Stepwise changes to a minibinder against a Ras-GEF domain-containing protein

The target was an N-terminal Ras-GEF domain-containing protein from Percomorphaceae, possibly represented here by a single domain.

Target sequence: TMGSSTLGKAASLDALLVECIHAFDDNGDLHANLLPRTLLLMHRWYVTSTELAGKLLMIYPIWQNKNSCRMTRFWIVTFPAEFNLDLGLIQITEEFREVAAQLGCEEHFKLIDISAM

Starting binder sequence: SRRRRIRRRIRILKPQLDDIREKINNPALRILIDIFKSILENVDDDDDDDDDDEEMFATVEEVIEELEELLQ

In silico complex, binder last:
Amino acid sequence: TMGSSTLGKAASLDALLVECIHAFDDNGDLHANLLPRTLLLMHRWYVTSTELAGKLLMIYPIWQNKNSCRMTRFWIVTFPAEFNLDLGLIQITEEFREVAAQLGCEEHFKLIDISAM
Amino acid sequence: SRRRRIRRRIRILKPQLDDIREKINNPALRILIDIFKSILENVDDDDDDDDDDEEMFATVEEVIEELEELLQ
């Protein structure tokens, strides 16, 4: 039971990310749902940005989940500094773009563009 | 002292998070609040980065304001 809280936190992050992805409606609008912004504001004191982005990438190919791309786009637009400074985050984001390109999903590829940052 | 200031801020913020947690029905946000409380509890053990601590406190205060607005 000694590792129970640590394992619970990892499973809790996975559950939070699923809820973040479900927060985007068909138009990509969050309305009054604060979960995605709140998670992104505090995440660096809990997990690395590379780990968080990696989890979003892991979700994407299973379902070609547009909202995984929308969550990533929301992160790029709302907190852009990390995408210029964190090499691990930049690398994972480019891998995400490559996966979208390999799947032929032009819309998803365009959403996760950091070249203008 | 710096440690006294940090402890005073935690004593103010932690009850505010507890109050919000009691009022929120969203299970995911309740879990996130528990994570914030854990982050606050760990600040006392980290003396190396005053600027990081201040950014963390400012971020928690921002989150509290946003969540209180949601509860109105």

All structures were models, and every binding outcome was predicted from them rather than measured.

1. The first candidate, V60T, outperformed the starting design in silico and became the current lead. Neither valine nor threonine at this site in binder helix 3 touched the target steadily, so the benefit was probably indirect. In helix 2, Leu29, Phe36 and Ile39 gained packing against the target's Thr38, Trp45 and Tyr46, respectively.

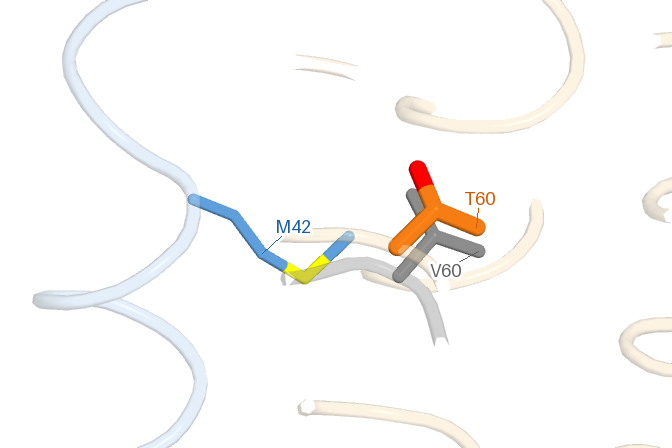
V60T near target Met42, with the old side chain in gray, the new one in orange and the target in blue. Each close-up shows one of several predicted models, with close polar atoms joined by dashes; the discussion ignores those that don't recur across predictions.

2. D52E left predicted affinity about the same and was not kept. Asp52, in helix 3, had formed a salt bridge with target Arg44 and a hydrogen bond to Trp45. The longer glutamate only packed against Trp45, which suggested that those polar links were replaceable.

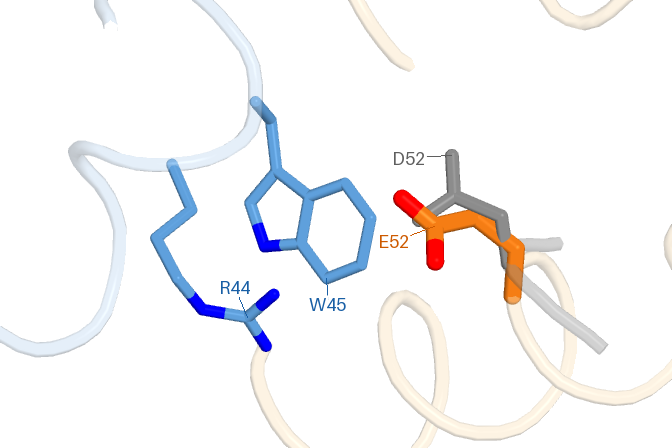
D52E beside target Arg44 and Trp45.

3. With L32F, computed binding went down sharply. Leu32, in helix 2, had nestled among the target's Leu16, Thr38, Leu39 and Met42, whereas the candidate could not be placed reliably on the target. A rigid aromatic ring was probably a poor fit for this largely hydrophobic pocket.

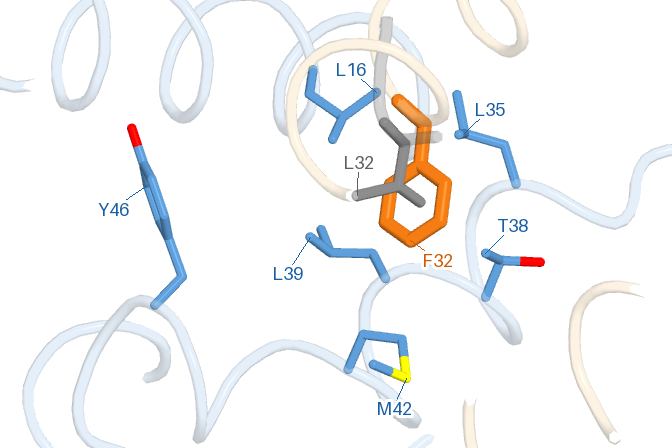
L32F among target Leu16, Thr38, Leu39 and Met42.

4. M56R+E66Y+L70F underperformed badly in silico, yielding no dependable binding arrangement. In the current lead, these helix 3 residues had packed on target Trp45 (Met56), paired with Arg37 (Glu66) and rested on Leu34 (Leu70). Added charge, lost charge or extra bulk could each have done the damage.

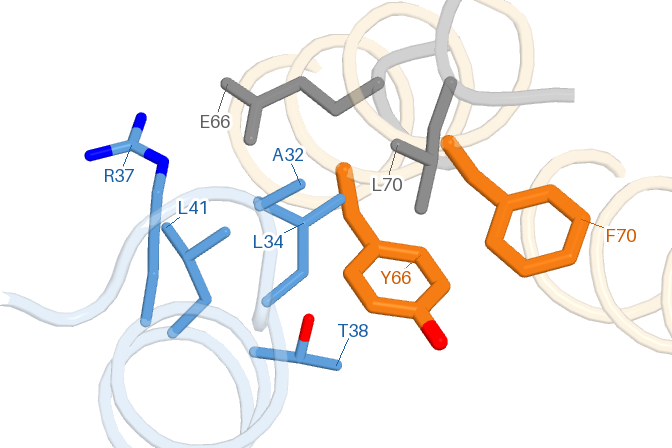
E66Y and L70F laid onto the earlier pose, near target Leu34 and Arg37.

5. V63A made the modelled interaction stronger and was carried forward. Like valine, alanine packed against target Leu41 and Met42, and its smaller size may have let helix 3 settle more comfortably. Binder Leu32 gained a backbone hydrogen bond with Tyr46, Ile35 reached Ser12 and Met56 reached Arg44, although Glu55 stopped packing on Trp45.

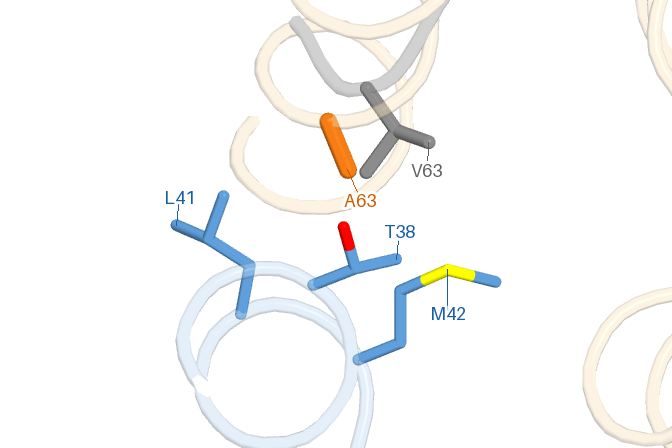
V63A facing target Thr38, Leu41 and Met42.

6. Predicted affinity fell with M56F. Methionine had packed against target Arg44 and Trp45, with a backbone hydrogen bond to the latter; phenylalanine kept only the Trp45 packing. Other helix 3 residues gained contact with that tryptophan while the binder's Phe36 lost it, hinting that the new ring competed with Phe36 for space.

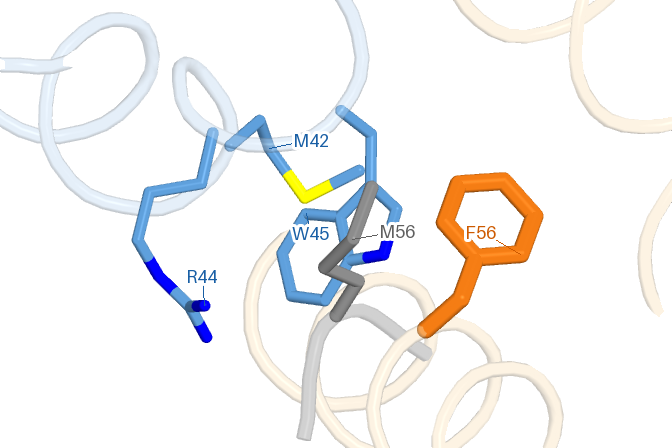
M56F beside target Met42, Arg44 and Trp45.

7. For F36K+M56F+E66Q, computed binding dropped steeply, and the binder's placement became uncertain. Lysine put a charge where Phe36 had covered target Met42 and Trp45, and glutamine removed the charge that paired with Arg37. Either could have compounded the cost already seen for M56F.

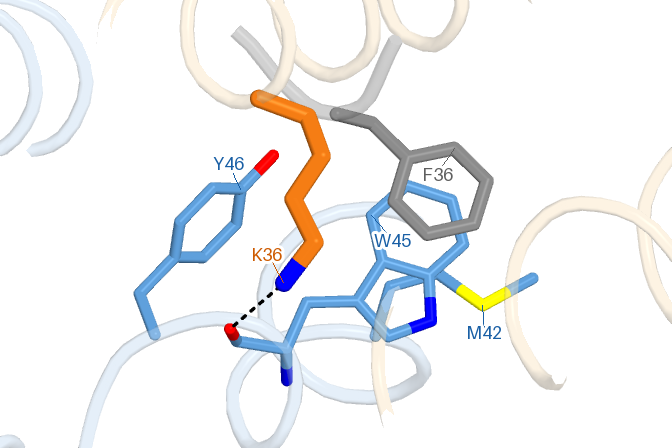
F36K near target Met42, Trp45 and Tyr46.

8. A28G performed about as well as the current lead in silico and was set aside. Ala28, in helix 2, had packed against target Glu19 and Leu35, whereas glycine only grazed these and Leu16. Contacts elsewhere were both gained and lost, and the methyl group appeared dispensable.

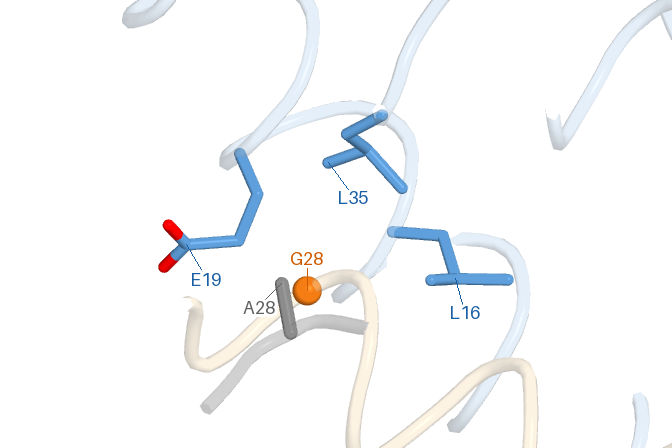
A28G beside target Leu16, Glu19 and Leu35.

9. The modelled interaction got weaker with F36K+M56L+L67V, and the binder shifted position. Lys36 gave up phenylalanine's packing on target Met42 and Trp45, instead hydrogen-bonding to the Trp45 backbone and lying against Tyr46. Leu56 made no lasting contact, and position 67 moved from Leu34 to Trp45. The rearrangement could not be traced to any one change.

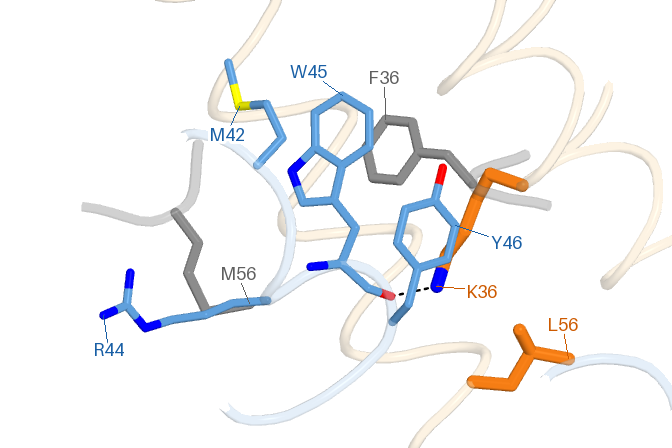
F36K and M56L near target Met42, Arg44, Trp45 and Tyr46.

10. T59Y made no clear difference to computed binding and was not adopted. Thr59, in helix 3, had packed on target Leu41 and hydrogen-bonded to its backbone. Tyrosine kept only the packing, so the site seemed to tolerate bulk without rewarding it.

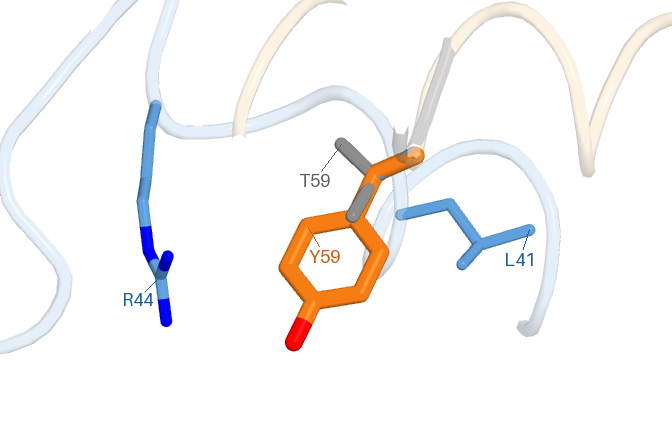
T59Y beside target Leu41 and Arg44.

11. Predicted affinity fell steeply for N26T+S38A+M56V, which found no reliable position on the target. Binder Asn26, in a loop, had only brushed target Asn33 and Leu35, and binder Ser38 had no persistent partner. Shortening Met56, which lay against Arg44 and Trp45, was thus a plausible cause, though it was not isolated.

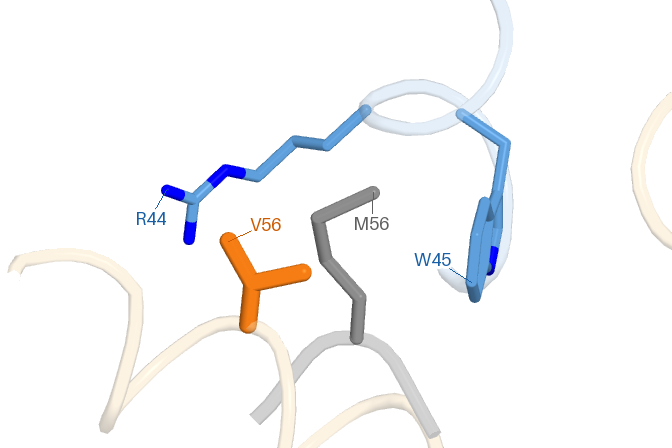
M56V laid onto the earlier pose, beside target Arg44 and Trp45.

12. L32V made the modelled interaction much weaker. Leucine had reached the target's Leu16, Thr38, Leu39, Met42 and Tyr46; with valine, no trustworthy complex emerged. Since a larger and a smaller hydrophobic residue had both fared badly, the pocket appeared to select for leucine's size and shape.

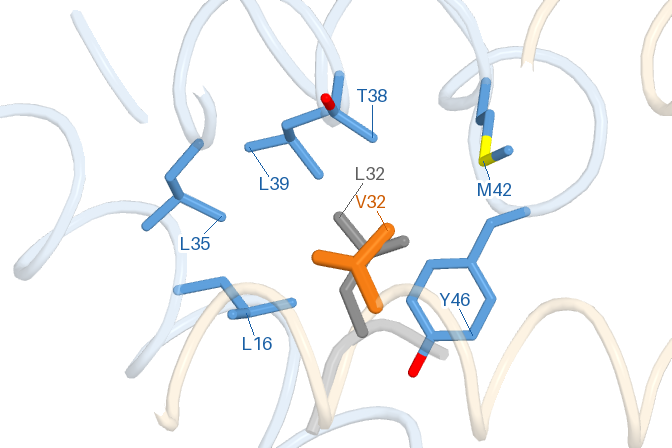
L32V among target Leu16, Thr38, Leu39, Met42 and Tyr46.

13. N26L+E62K+L70K fell far short of the current lead in silico and lacked a well-defined binding mode. Glu62, in helix 3, had formed a salt bridge with target Arg37 and packed on Leu41, and lysine there would be expected to repel the arginine. However, Leu70's hydrophobic partner Leu34 also faced a new charge, and the loop change could not be excluded.

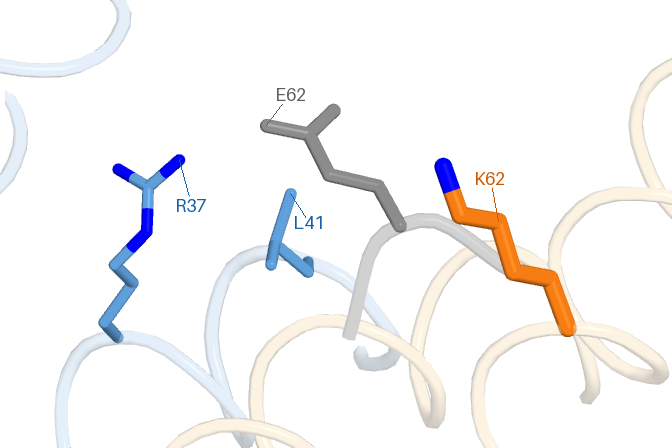
E62K laid onto the earlier pose, beside target Arg37 and Leu41.

14. L70F alone sent computed binding far down. Leu70, near the end of helix 3, had rested on target Leu34, but the phenylalanine candidate could not be positioned with confidence. The site probably suited a compact aliphatic group, and this change may have sufficed to explain candidate 4.

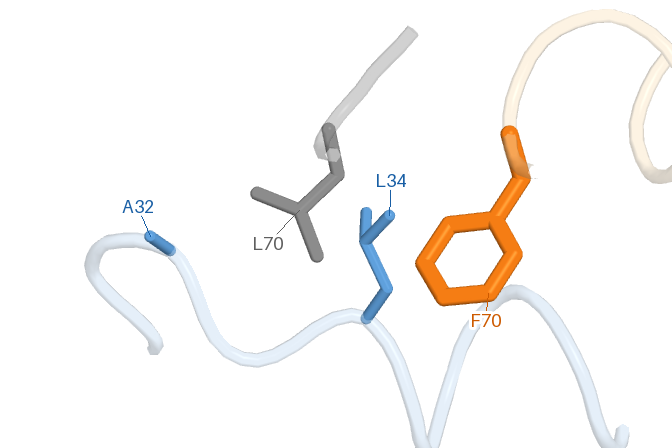
L70F laid onto the earlier pose, near target Ala32 and Leu34.

15. With E55A, predicted affinity fell heavily. Glu55, in helix 3, had formed a salt bridge with target Arg44, while alanine merely packed on Trp45. Binder Leu32 and Ile35 also lost contacts, but the missing charge pair was the most direct explanation.

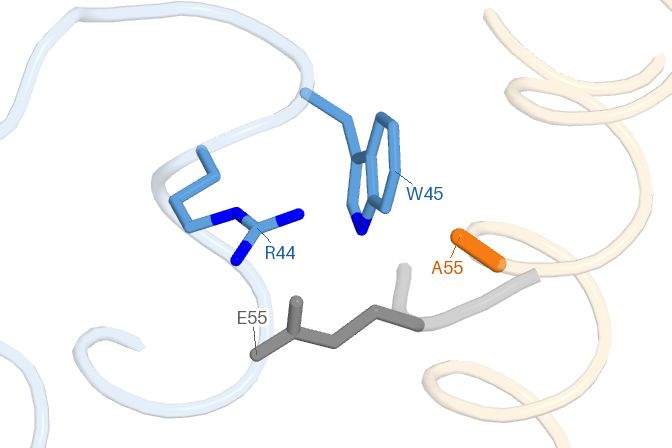
E55A beside target Arg44 and Trp45.

16. N25G+F36I+M56F raised computed binding and became the current lead. Loop position 25 had no steady target contact before or after. Ile36 kept phenylalanine's packing on target Met42 but left Trp45, while Phe56 packed on both and gave up methionine's contact with Arg44. Binder Asp52 and Glu55 gained contacts with Trp45, although Leu32 and Ile35 lost some of theirs. Because M56F alone had been unfavorable, the smaller Ile36 may have made room for the ring, but a contribution from the flexible glycine remained possible.

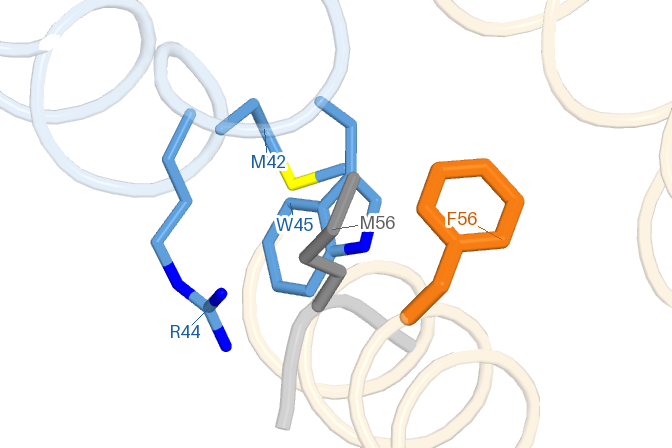
M56F beside target Met42, Arg44 and Trp45.

Candidate 16 was the best design overall, carrying N25G+F36I+M56F+V60T+V63A. It far outperformed the starting design in silico, and its interface was predicted with confidence.

Final binder sequence: SRRRRIRRRIRILKPQLDDIREKIGNPALRILIDIIKSILENVDDDDDDDDDDEEFFATTEEAIEELEELLQ

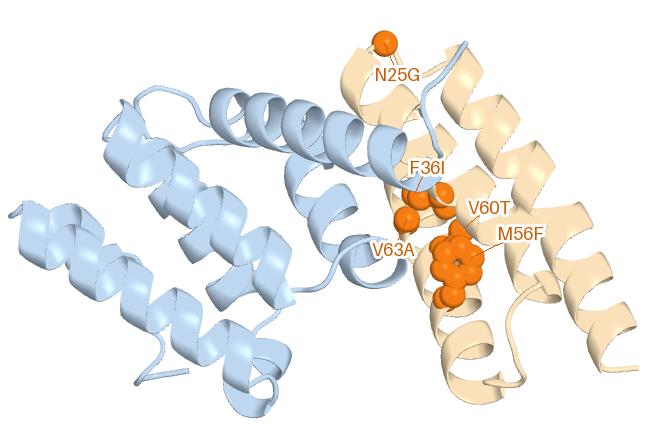
The final complex, with the target in pale blue, the binder in pale orange and side chains that differ from the start as orange spheres.

Overall, the predictions favored a two-helix binding face with closely fitted hydrophobic residues and acidic partners for the target's arginines. Leucine was preferred at binder position 32, among target Leu16, Thr38, Leu39 and Tyr46, and at position 70, against Leu34. Target Met42, Trp45 and Tyr46 were covered by the binder's Ile35, Ile36, Ile39 and Phe56, with phenylalanine at 56 favored only alongside F36I and N25G. Alanine was preferred to valine at 63, and threonine to valine at 60.

Among the charges, the clearest evidence supported Glu55 opposite target Arg44. Glu62 and Glu66 paired with Arg37, but were altered only in combinations. Positions 28, 52 and 59 tolerated the substitutions tried. The predictions argued against resizing Leu32, enlarging Leu70 and removing the charge of Glu55 and, less conclusively, against positive charges at binder positions 36, 56, 62 and 70.